# Nanobody mutations against a bacterial PilZ domain protein

The target is a bacterial PilZ domain-containing protein, possibly represented here by a single domain. Its site combines a strand of alternating polar and nonpolar residues with two neighboring loops.

Target sequence: MSSDSRFTNNGEINHRTKPRIYEPFPAKVRGVDTNGEAFRIETVIDNLSTGGVYLRLAQPVEQGAKLFIMIRLSTAKSDEMPAPRVAARGVVLRAEPQPDGVYGLAIAFTRHRFLES

Starting nanobody sequence: QVQLVESGGGLVQPGGSLRLSCAASGIIASIRNAGWYRQAPGKQRELVARSPSDGRLYYADSVKGRFTISRDNDKSTVYLQMNSLKPEDTAVYYCNIQYRDAVTGIIYGSWGQGTQVTVSS

Predicted starting complex, target first:
């Protein structure tokens, strides 16, 4: 169902209207931190949409940092059953300090693929 | 990546103590971040304690003063001393370690398999 884009002067569907899935899917994240050190970290996401993902990392990454993210679309233990995956390149829109000293990262996908198990 | 093996869980009465250990198998250059998390049935995994490399310690409010995170970098092992245990502490406890790999120089993170802690009379 199309949005009411005919009633907005922008004429485009706002990416913020995309539904988000609030499931702690496992994710592997690769990138380079603010110290120039490469990392490959396993985490869980907080939520996901077709346009992006929110997740938490201990690595300080700057706004605009490019990340590669592989998300397993299942909360079951991975080795017992195959599950679909999302492989994505993303850009960090913002890094939000958390009380425990990690960072909440809002990440926009620049490219992604849905991979069958 | 290295494997993490948690141990030290079990059944304990309220007011008792347990010491959890999390040992990294394999050769690592350094531990950059260590943490303990817990997950009770039907609940989200939550932070218990975190020890980043800058020397700061973070604790969940519910465990402050009762739990102590520590680590032995020479043994690549992280500990959680749990004192004055309460039934509300019942959960599977997971360690999380971020480390610099000795061979590749890349920072990796891994989760342990979990160890059950049950506090009941």
């Amino acid at each position: 169902m199309s949005s009411d884009s005919r009633f907005t002067n922008n004429g485009e569907i706002n990416h913020r209207t995309k539904p988000r899935i609030y499931e702690p899917f496992p994710a592997k994240v690769r990138g380079v931190d603010t110290n120039g050190e490469a990392f490959r970290i396993e985490t869980v996401i907080d939520n996901l949409s077709t346009g992006g993902v929110y997740l938490r990392l201990a690595q300080p990454v700057e706004q605009g940092a490019k990340l590669f993210i592989m998300i397993r679309l299942s909360t079951a233990k991975s080795d017992e059953m195959p599950a679909p995956r999302v492989a994505a390149r993303g850009v960090v829109l913002r890094a939000e300090p958390q009380p425990d000293g990690v960072y909440g990262l809002a990440i926009a996908f620049t490219r992604h693929r849905f991979l069958e198990s | 990546q290295v494997q993490l093996v948690e141990s030290g869980g079990g059944l304990v009465q309220p007011g008792g103590s347990l010491r959890l250990s999390c040992a990294a198998s394999g050769i690592i250059a350094s531990i950059r971040n260590a943490g303990w998390y817990r997950q009770a049935p039907g609940k989200q995994r939550e932070l218990v304690a975190r020890s980043p490399s800058d020397g700061r310690l973070y604790y969940a409010d519910s465990v402050k003063g009762r739990f102590t995170i520590s680590r032995d970098n020479d043994k690549s092992t992280v500990y959680l001393q749990m004192n004055s245990l309460k039934p509300e502490d019942t959960a599977v406890y997971y360690c999380n370690i971020q480390y610099r790999d000795a061979v590749t120089g890349i920072i990796y993170g891994s989760w342990g398999q979990g160890t059950q802690v049950t506090v009941s009379s």

Numbering runs sequentially along each chain, not by an antibody scheme. All structures and outcomes come from computation, not from an assay.

Initially, the binder's CDR3 lies along target residues E37 to I41, and CDR1 reaches target E37. CDR2 and framework residue L47 meet the target loop around D100. Each variant is compared with the parent, the best design so far, which carries forward unless replaced.

## 1. R32F

R32F in CDR1 is predicted to impair binding. The parent's arginine forms a salt bridge with target E37, whereas phenylalanine finds no stable partner. Binder G109 and W111 gain hydrogen bonds to the backbone of target R40 and E42, apparently too little to offset the lost charge pair.

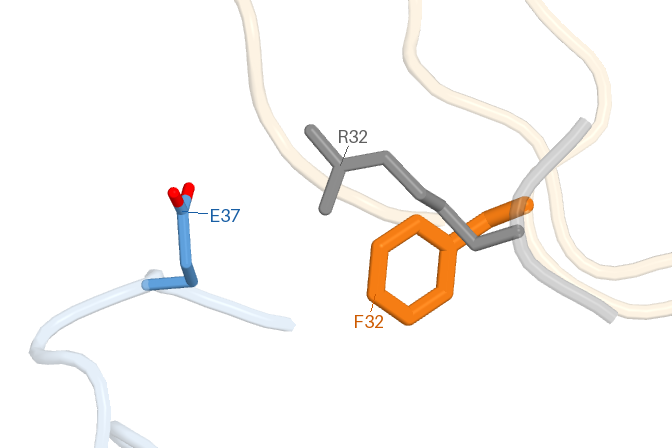
R32F beside target E37, with the old side chain gray, the new one orange and target residues blue. In every panel, a dashed line is a polar contact in that particular model; some don't hold up in repeat predictions, and the text doesn't count them.

## 2. N33P

N33P in CDR1 is predicted to diminish binding sharply. The asparagine only grazes target A58, and the variant has no reliable docking. Proline restricts the backbone and removes its amide hydrogen, which may distort the loop.

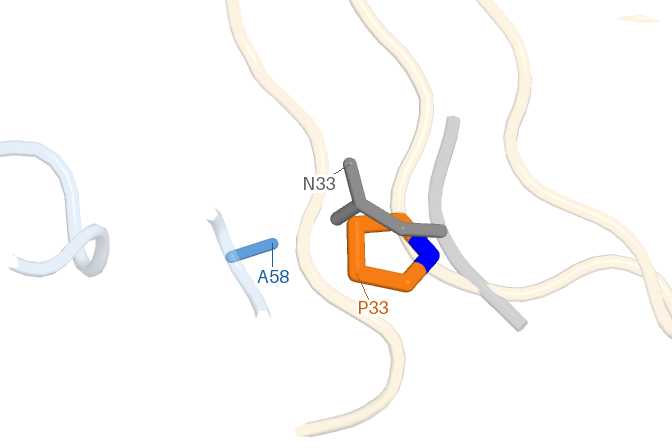
N33P near target A58.

## 3. R50Y and Q98W

Together, R50Y in CDR2 and Q98W in CDR3 are predicted to be strongly deleterious. In the parent, R50 hydrogen-bonds to the backbone of target D100 and G101, while Q98 rests against target I41 and hydrogen-bonds to Q59. The variant cannot be placed confidently, and either bulky ring could be responsible.

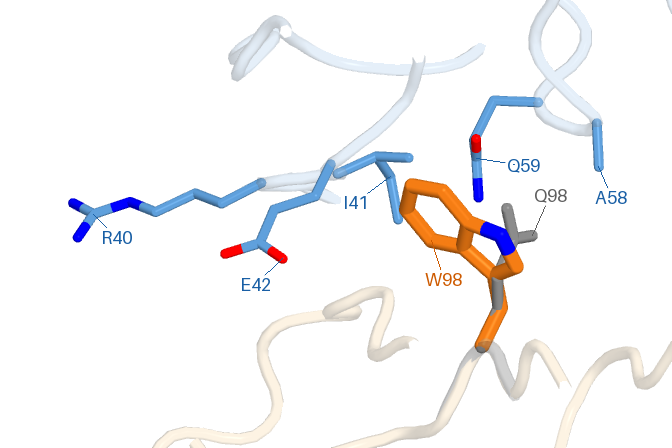
Q98W laid onto the parent's pose, with target R40, I41, E42, A58 and Q59.

## 4. Y58R and G109I

Combining Y58R in CDR2 with G109I in CDR3 is predicted to impair binding severely. No dependable complex emerges. The pair removes a ring lying against target D100 and G101 and adds bulk where glycine skims target R40 and I41.

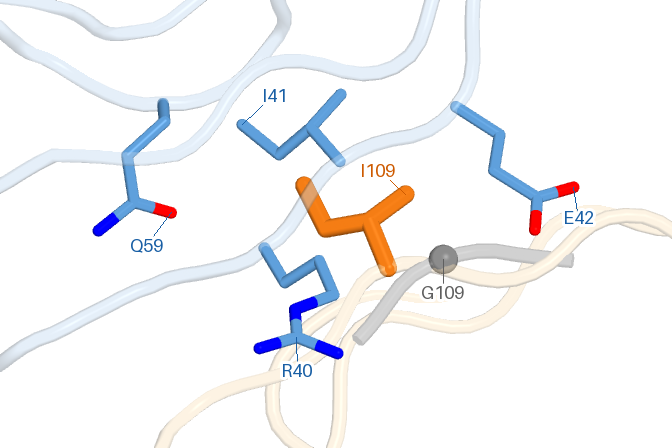
G109I near target R40, I41, E42 and Q59.

## 5. I107F and Y108K

A large drop in binding is predicted for the CDR3 pair I107F and Y108K. The parent's I107 contacts target E37 and F39 and pairs its backbone with A38 and R40, while Y108 lies against target R40. The variant's placement is uncertain. Phenylalanine may crowd the strand pairing, or lysine may repel that arginine.

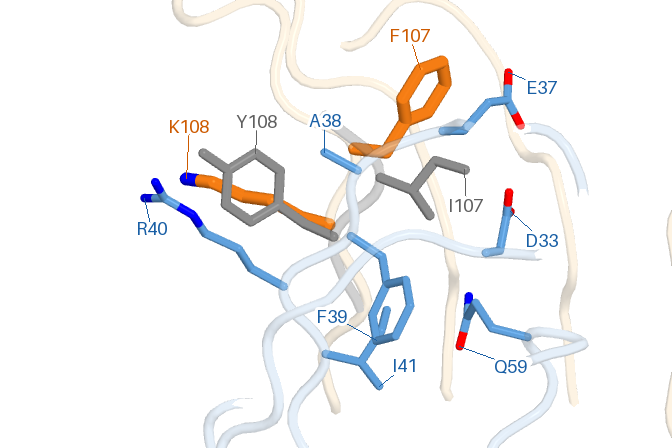
I107F and Y108K laid onto the parent's pose, with target D33, E37 to I41 and Q59.

## 6. R32K and Y58F

R32K with Y58F is predicted to improve binding, and this variant becomes the parent. Lysine preserves the salt bridge to target E37. Phenylalanine keeps the ring against target D100 and G101 and also reaches P99. Dropping the hydroxyl may let it sit more snugly, though the two mutations share the credit.

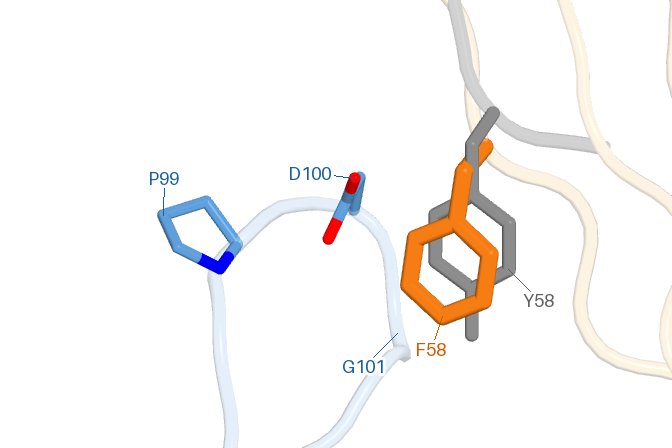
Y58F against target P99, D100 and G101.

## 7. F58Y and I106L

Pairing F58Y with I106L in CDR3 is predicted to diminish binding greatly. The parent's I106 spans target A38, F39 and R40, but the variant has no trustworthy pose. Since the starting design docks with Y58, suspicion falls on leucine, which lacks isoleucine's strand-favoring β-branch.

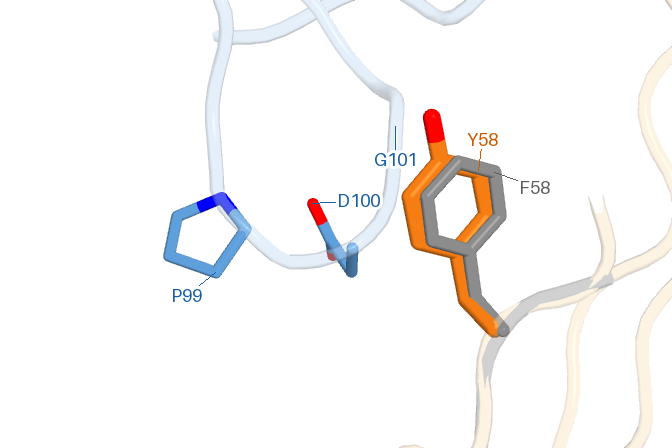
F58Y laid onto the parent's pose, with target P99, D100 and G101.

## 8. Y108M and G109D

Y108M and G109D together are predicted to be highly deleterious. Methionine still meets target R40. Aspartate contacts target I41 and hydrogen-bonds to the E42 backbone, but brings its negative charge close to that glutamate, a likely penalty. Binder K32 also loses its salt bridge, and I106 its contact with target R40.

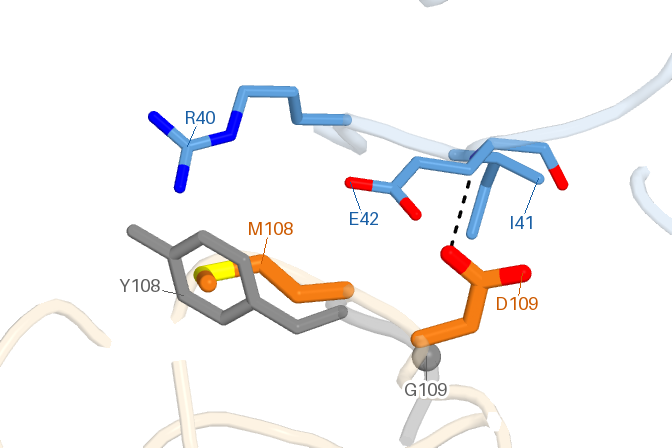
G109D and Y108M beside target R40, I41 and E42.

## 9. I106M

On its own, I106M is predicted to impair binding substantially. Methionine keeps target A38 and F39 but loses R40, and binder K32 separates from target E37. Binder G109 and W111 gain bonds to the target backbone, as with R32F, suggesting that CDR3 settles into a less favorable position.

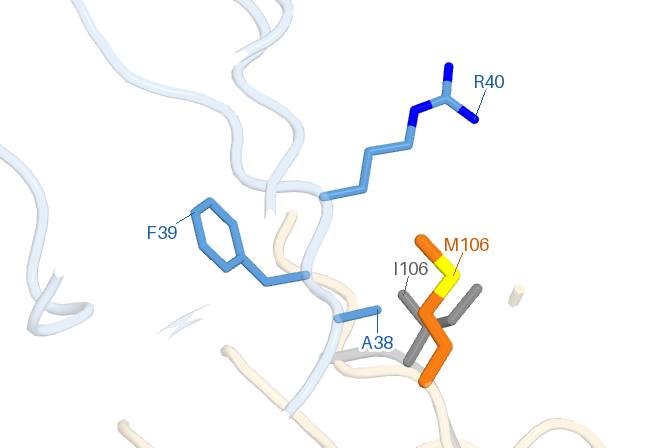
I106M against target A38, F39 and R40.

## 10. I106T

I106T is also predicted to diminish binding heavily. Threonine loses target R40 too, and the same G109 and W111 bonds appear. Because threonine is β-branched, branching alone seems insufficient; isoleucine's size and nonpolar surface probably matter as well.

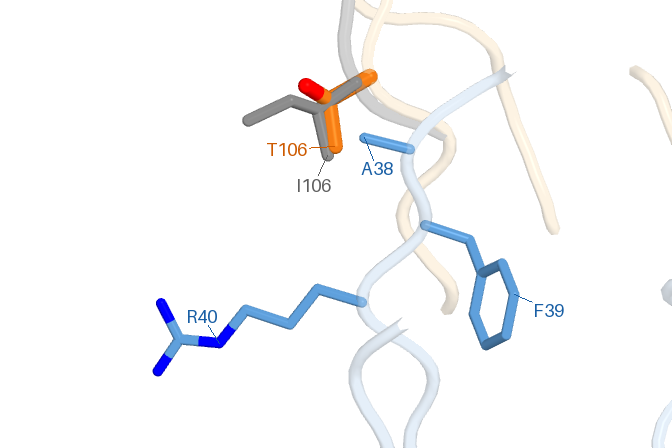
I106T against target A38, F39 and R40.

## 11. P52Q and Q98N

P52Q in CDR2, combined with Q98N, is predicted to boost binding, giving a new parent. Proline has no lasting target contact, whereas Q52 hydrogen-bonds to the backbone of target A58 and G101. The shorter N98 only brushes target I41, A58 and Q59.

Binder N33 now rests on target A58 and takes over hydrogen bonding to Q59, and binder R56 bonds to target Y103. This network plausibly outweighs the loss of R50's bond to the target D100 backbone and F58's contact with target P99. Neither mutation is tested alone.

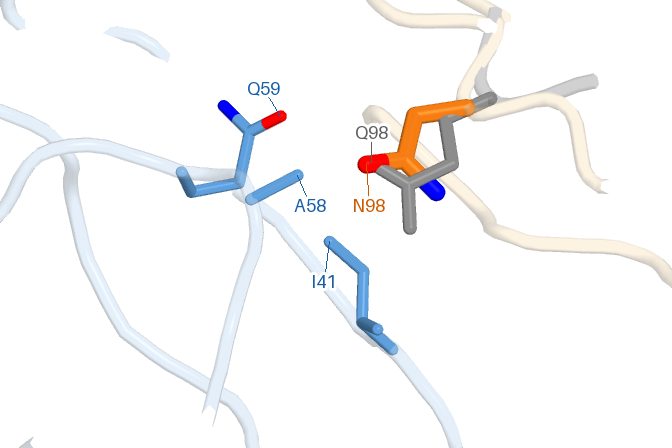
Q98N near target I41, A58 and Q59.

## 12. N33R

For N33R, the prediction is greatly impaired binding. Arginine retains the contact with target A58 and the hydrogen bond to Q59. Binder R50 regains its bond to the target D100 backbone, while binder R56 loses target Y103. These exchanges hardly explain so large a drop, though a long, charged side chain may fit poorly here.

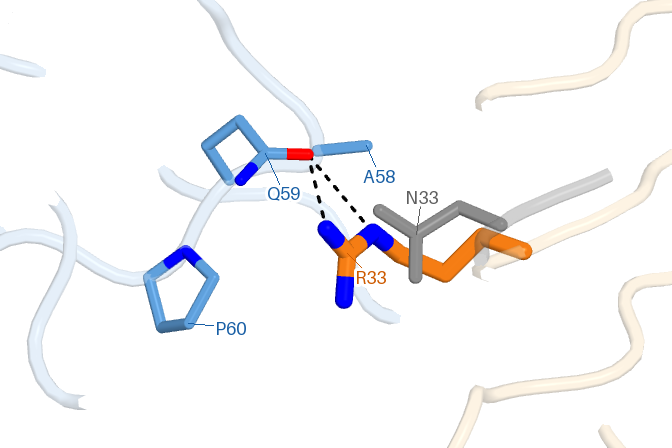
N33R beside target A58, Q59 and P60.

## 13. N98R and G105A

The CDR3 mutations N98R and G105A are jointly predicted to be very deleterious. Both original residues touch the target lightly, N98 around target I41 and G105 at target A38, yet the variant finds no convincing pose. Arginine may be too large, or the loop may need glycine's flexibility.

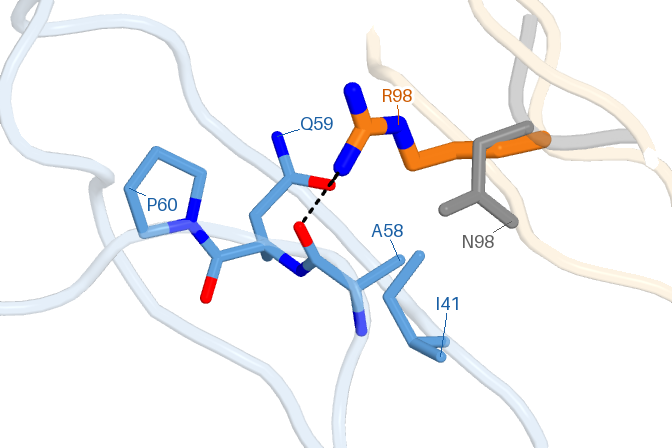
N98R near target I41, A58, Q59 and P60.

## 14. F58L and Y108L

F58L with Y108L is predicted to diminish binding considerably. L58 keeps target D100 but loses G101, while L108 still contacts target R40. Binder R56 loses target Y103, and binder I106 loses target R40. Flat rings may support these surfaces better than leucine does.

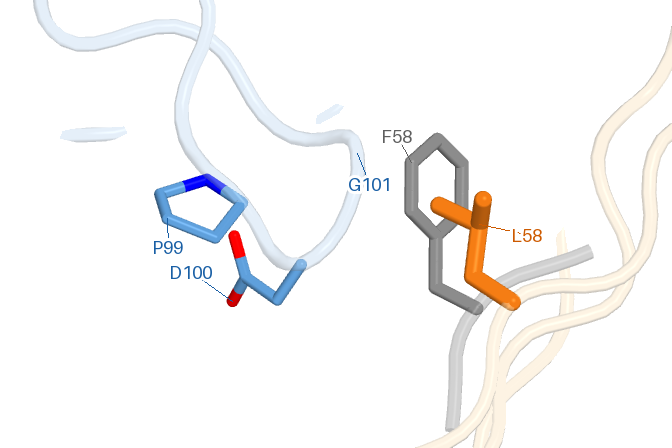
F58L beside target P99, D100 and G101.

## 15. F58Y

By itself, F58Y is predicted to impair binding. The ring keeps target D100 but trades G101 for P99. Binder Q52 gains packing against target G101, while N33 loses its bond to target Q59. The hydroxyl is the only chemical difference, so this position appears to prefer a nonpolar ring.

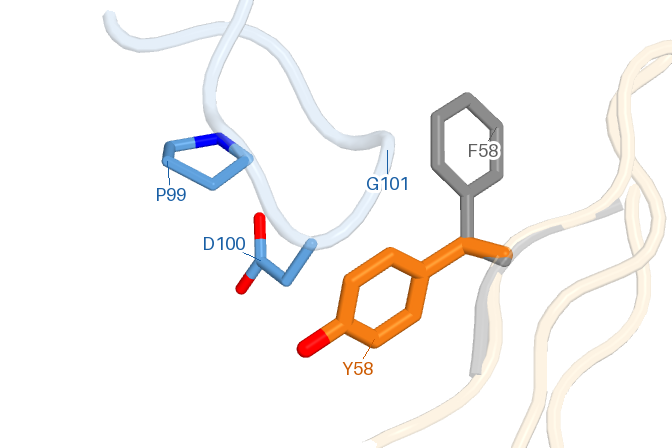
F58Y beside target P99, D100 and G101.

## 16. K32Y and R50Y

Binding is predicted to diminish steeply with K32Y and R50Y. Two positive charges disappear: K32, paired with target E37, and R50, lying against target V102 near acidic D100. No reliable docking results, as with the earlier pair containing R50Y.

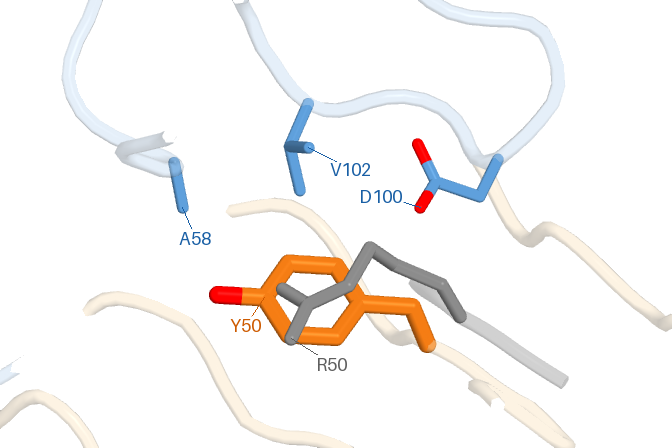
R50Y near target A58, D100 and V102.

## 17. R100N and G109R

In CDR3, R100N plus G109R is predicted to impair binding drastically. The parent's R100 supplies a second salt bridge to target E37, which neutral asparagine cannot form. Arginine at 109 also adds bulk beside the target strand. With the pose unresolved, their effects cannot be separated.

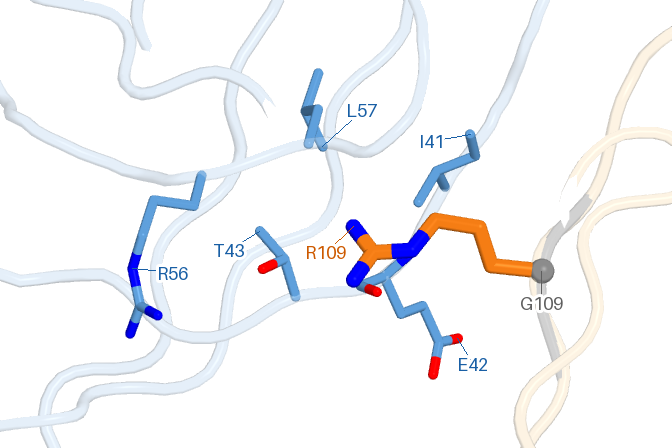
G109R laid onto the parent's pose, with target I41, E42, T43, R56 and L57.

## 18. N33V

N33V is predicted to be beneficial and is carried forward. Valine gives up the hydrogen bond to target Q59 but stays against A58. Binder R50 shifts from target V102 to G101 and bonds to the D100 backbone again. Considering the proline and arginine results, the target's alanine seems to suit a compact, nonpolar partner with an ordinary backbone.

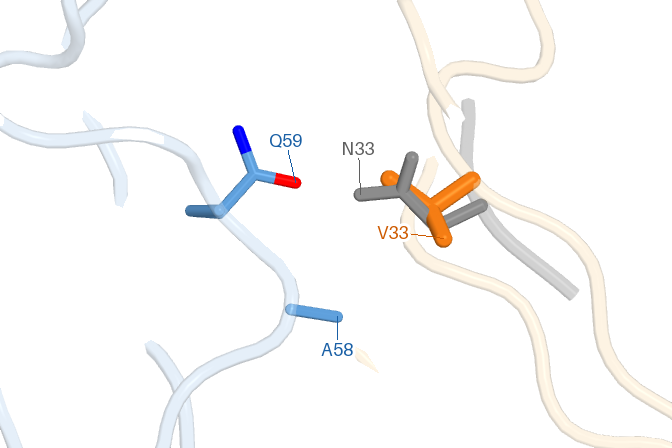
N33V beside target A58 and Q59.

## 19. Q52M and R56V

The CDR2 pair Q52M and R56V is predicted to diminish binding. Methionine touches target G101 but cannot reproduce glutamine's hydrogen bonds, and valine loses target Y103. Binder F58 gains target P99, while R50 loses its packing against target G101. Nonpolar contact appears to be a poor substitute for these polar links.

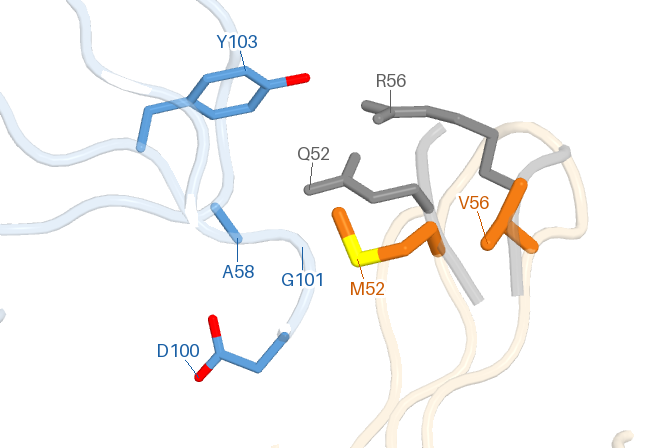
Q52M and R56V near target A58, D100, G101 and Y103.

## What this target wants from a binder

The best design carries R32K, N33V, P52Q, Y58F and Q98N. It has a confidently modelled interface and is predicted to bind far better than the starting nanobody.

Final sequence: QVQLVESGGGLVQPGGSLRLSCAASGIIASIKVAGWYRQAPGKQRELVARSQSDGRLFYADSVKGRFTISRDNDKSTVYLQMNSLKPEDTAVYYCNINYRDAVTGIIYGSWGQGTQVTVSS

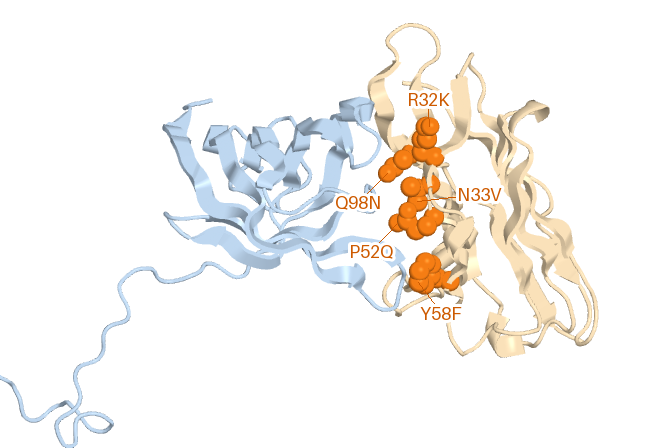
The final complex, with the target pale blue, the binder pale orange and side chains that differ from the start as orange spheres.

Along the target strand, the predictions favor isoleucine at binder 106, backbone pairing through I107, and Y108 against target R40. They also favor positive side chains at binder 32 and 100 to engage target E37.

At the target loops, they favor compact valine at binder 33 against target A58, and phenylalanine at binder 58 over target D100 and G101. Binder L47 also rests on target D100, and R50 forms a salt bridge with it in the final model. Hydrogen bonds from binder Q52 to the target backbone, R56 to target Y103 and N98 to target Q59 complete the interface.

The predictions disfavor proline or arginine at binder 33, replacing I106, and removing the charges facing target E37. Large residues at binder 98, tyrosine at 50 and replacements for G109 also fare poorly, though only in paired mutations. Extra backbone hydrogen bonds near target E42 are no sign of progress, since they appear only in variants predicted to bind less well.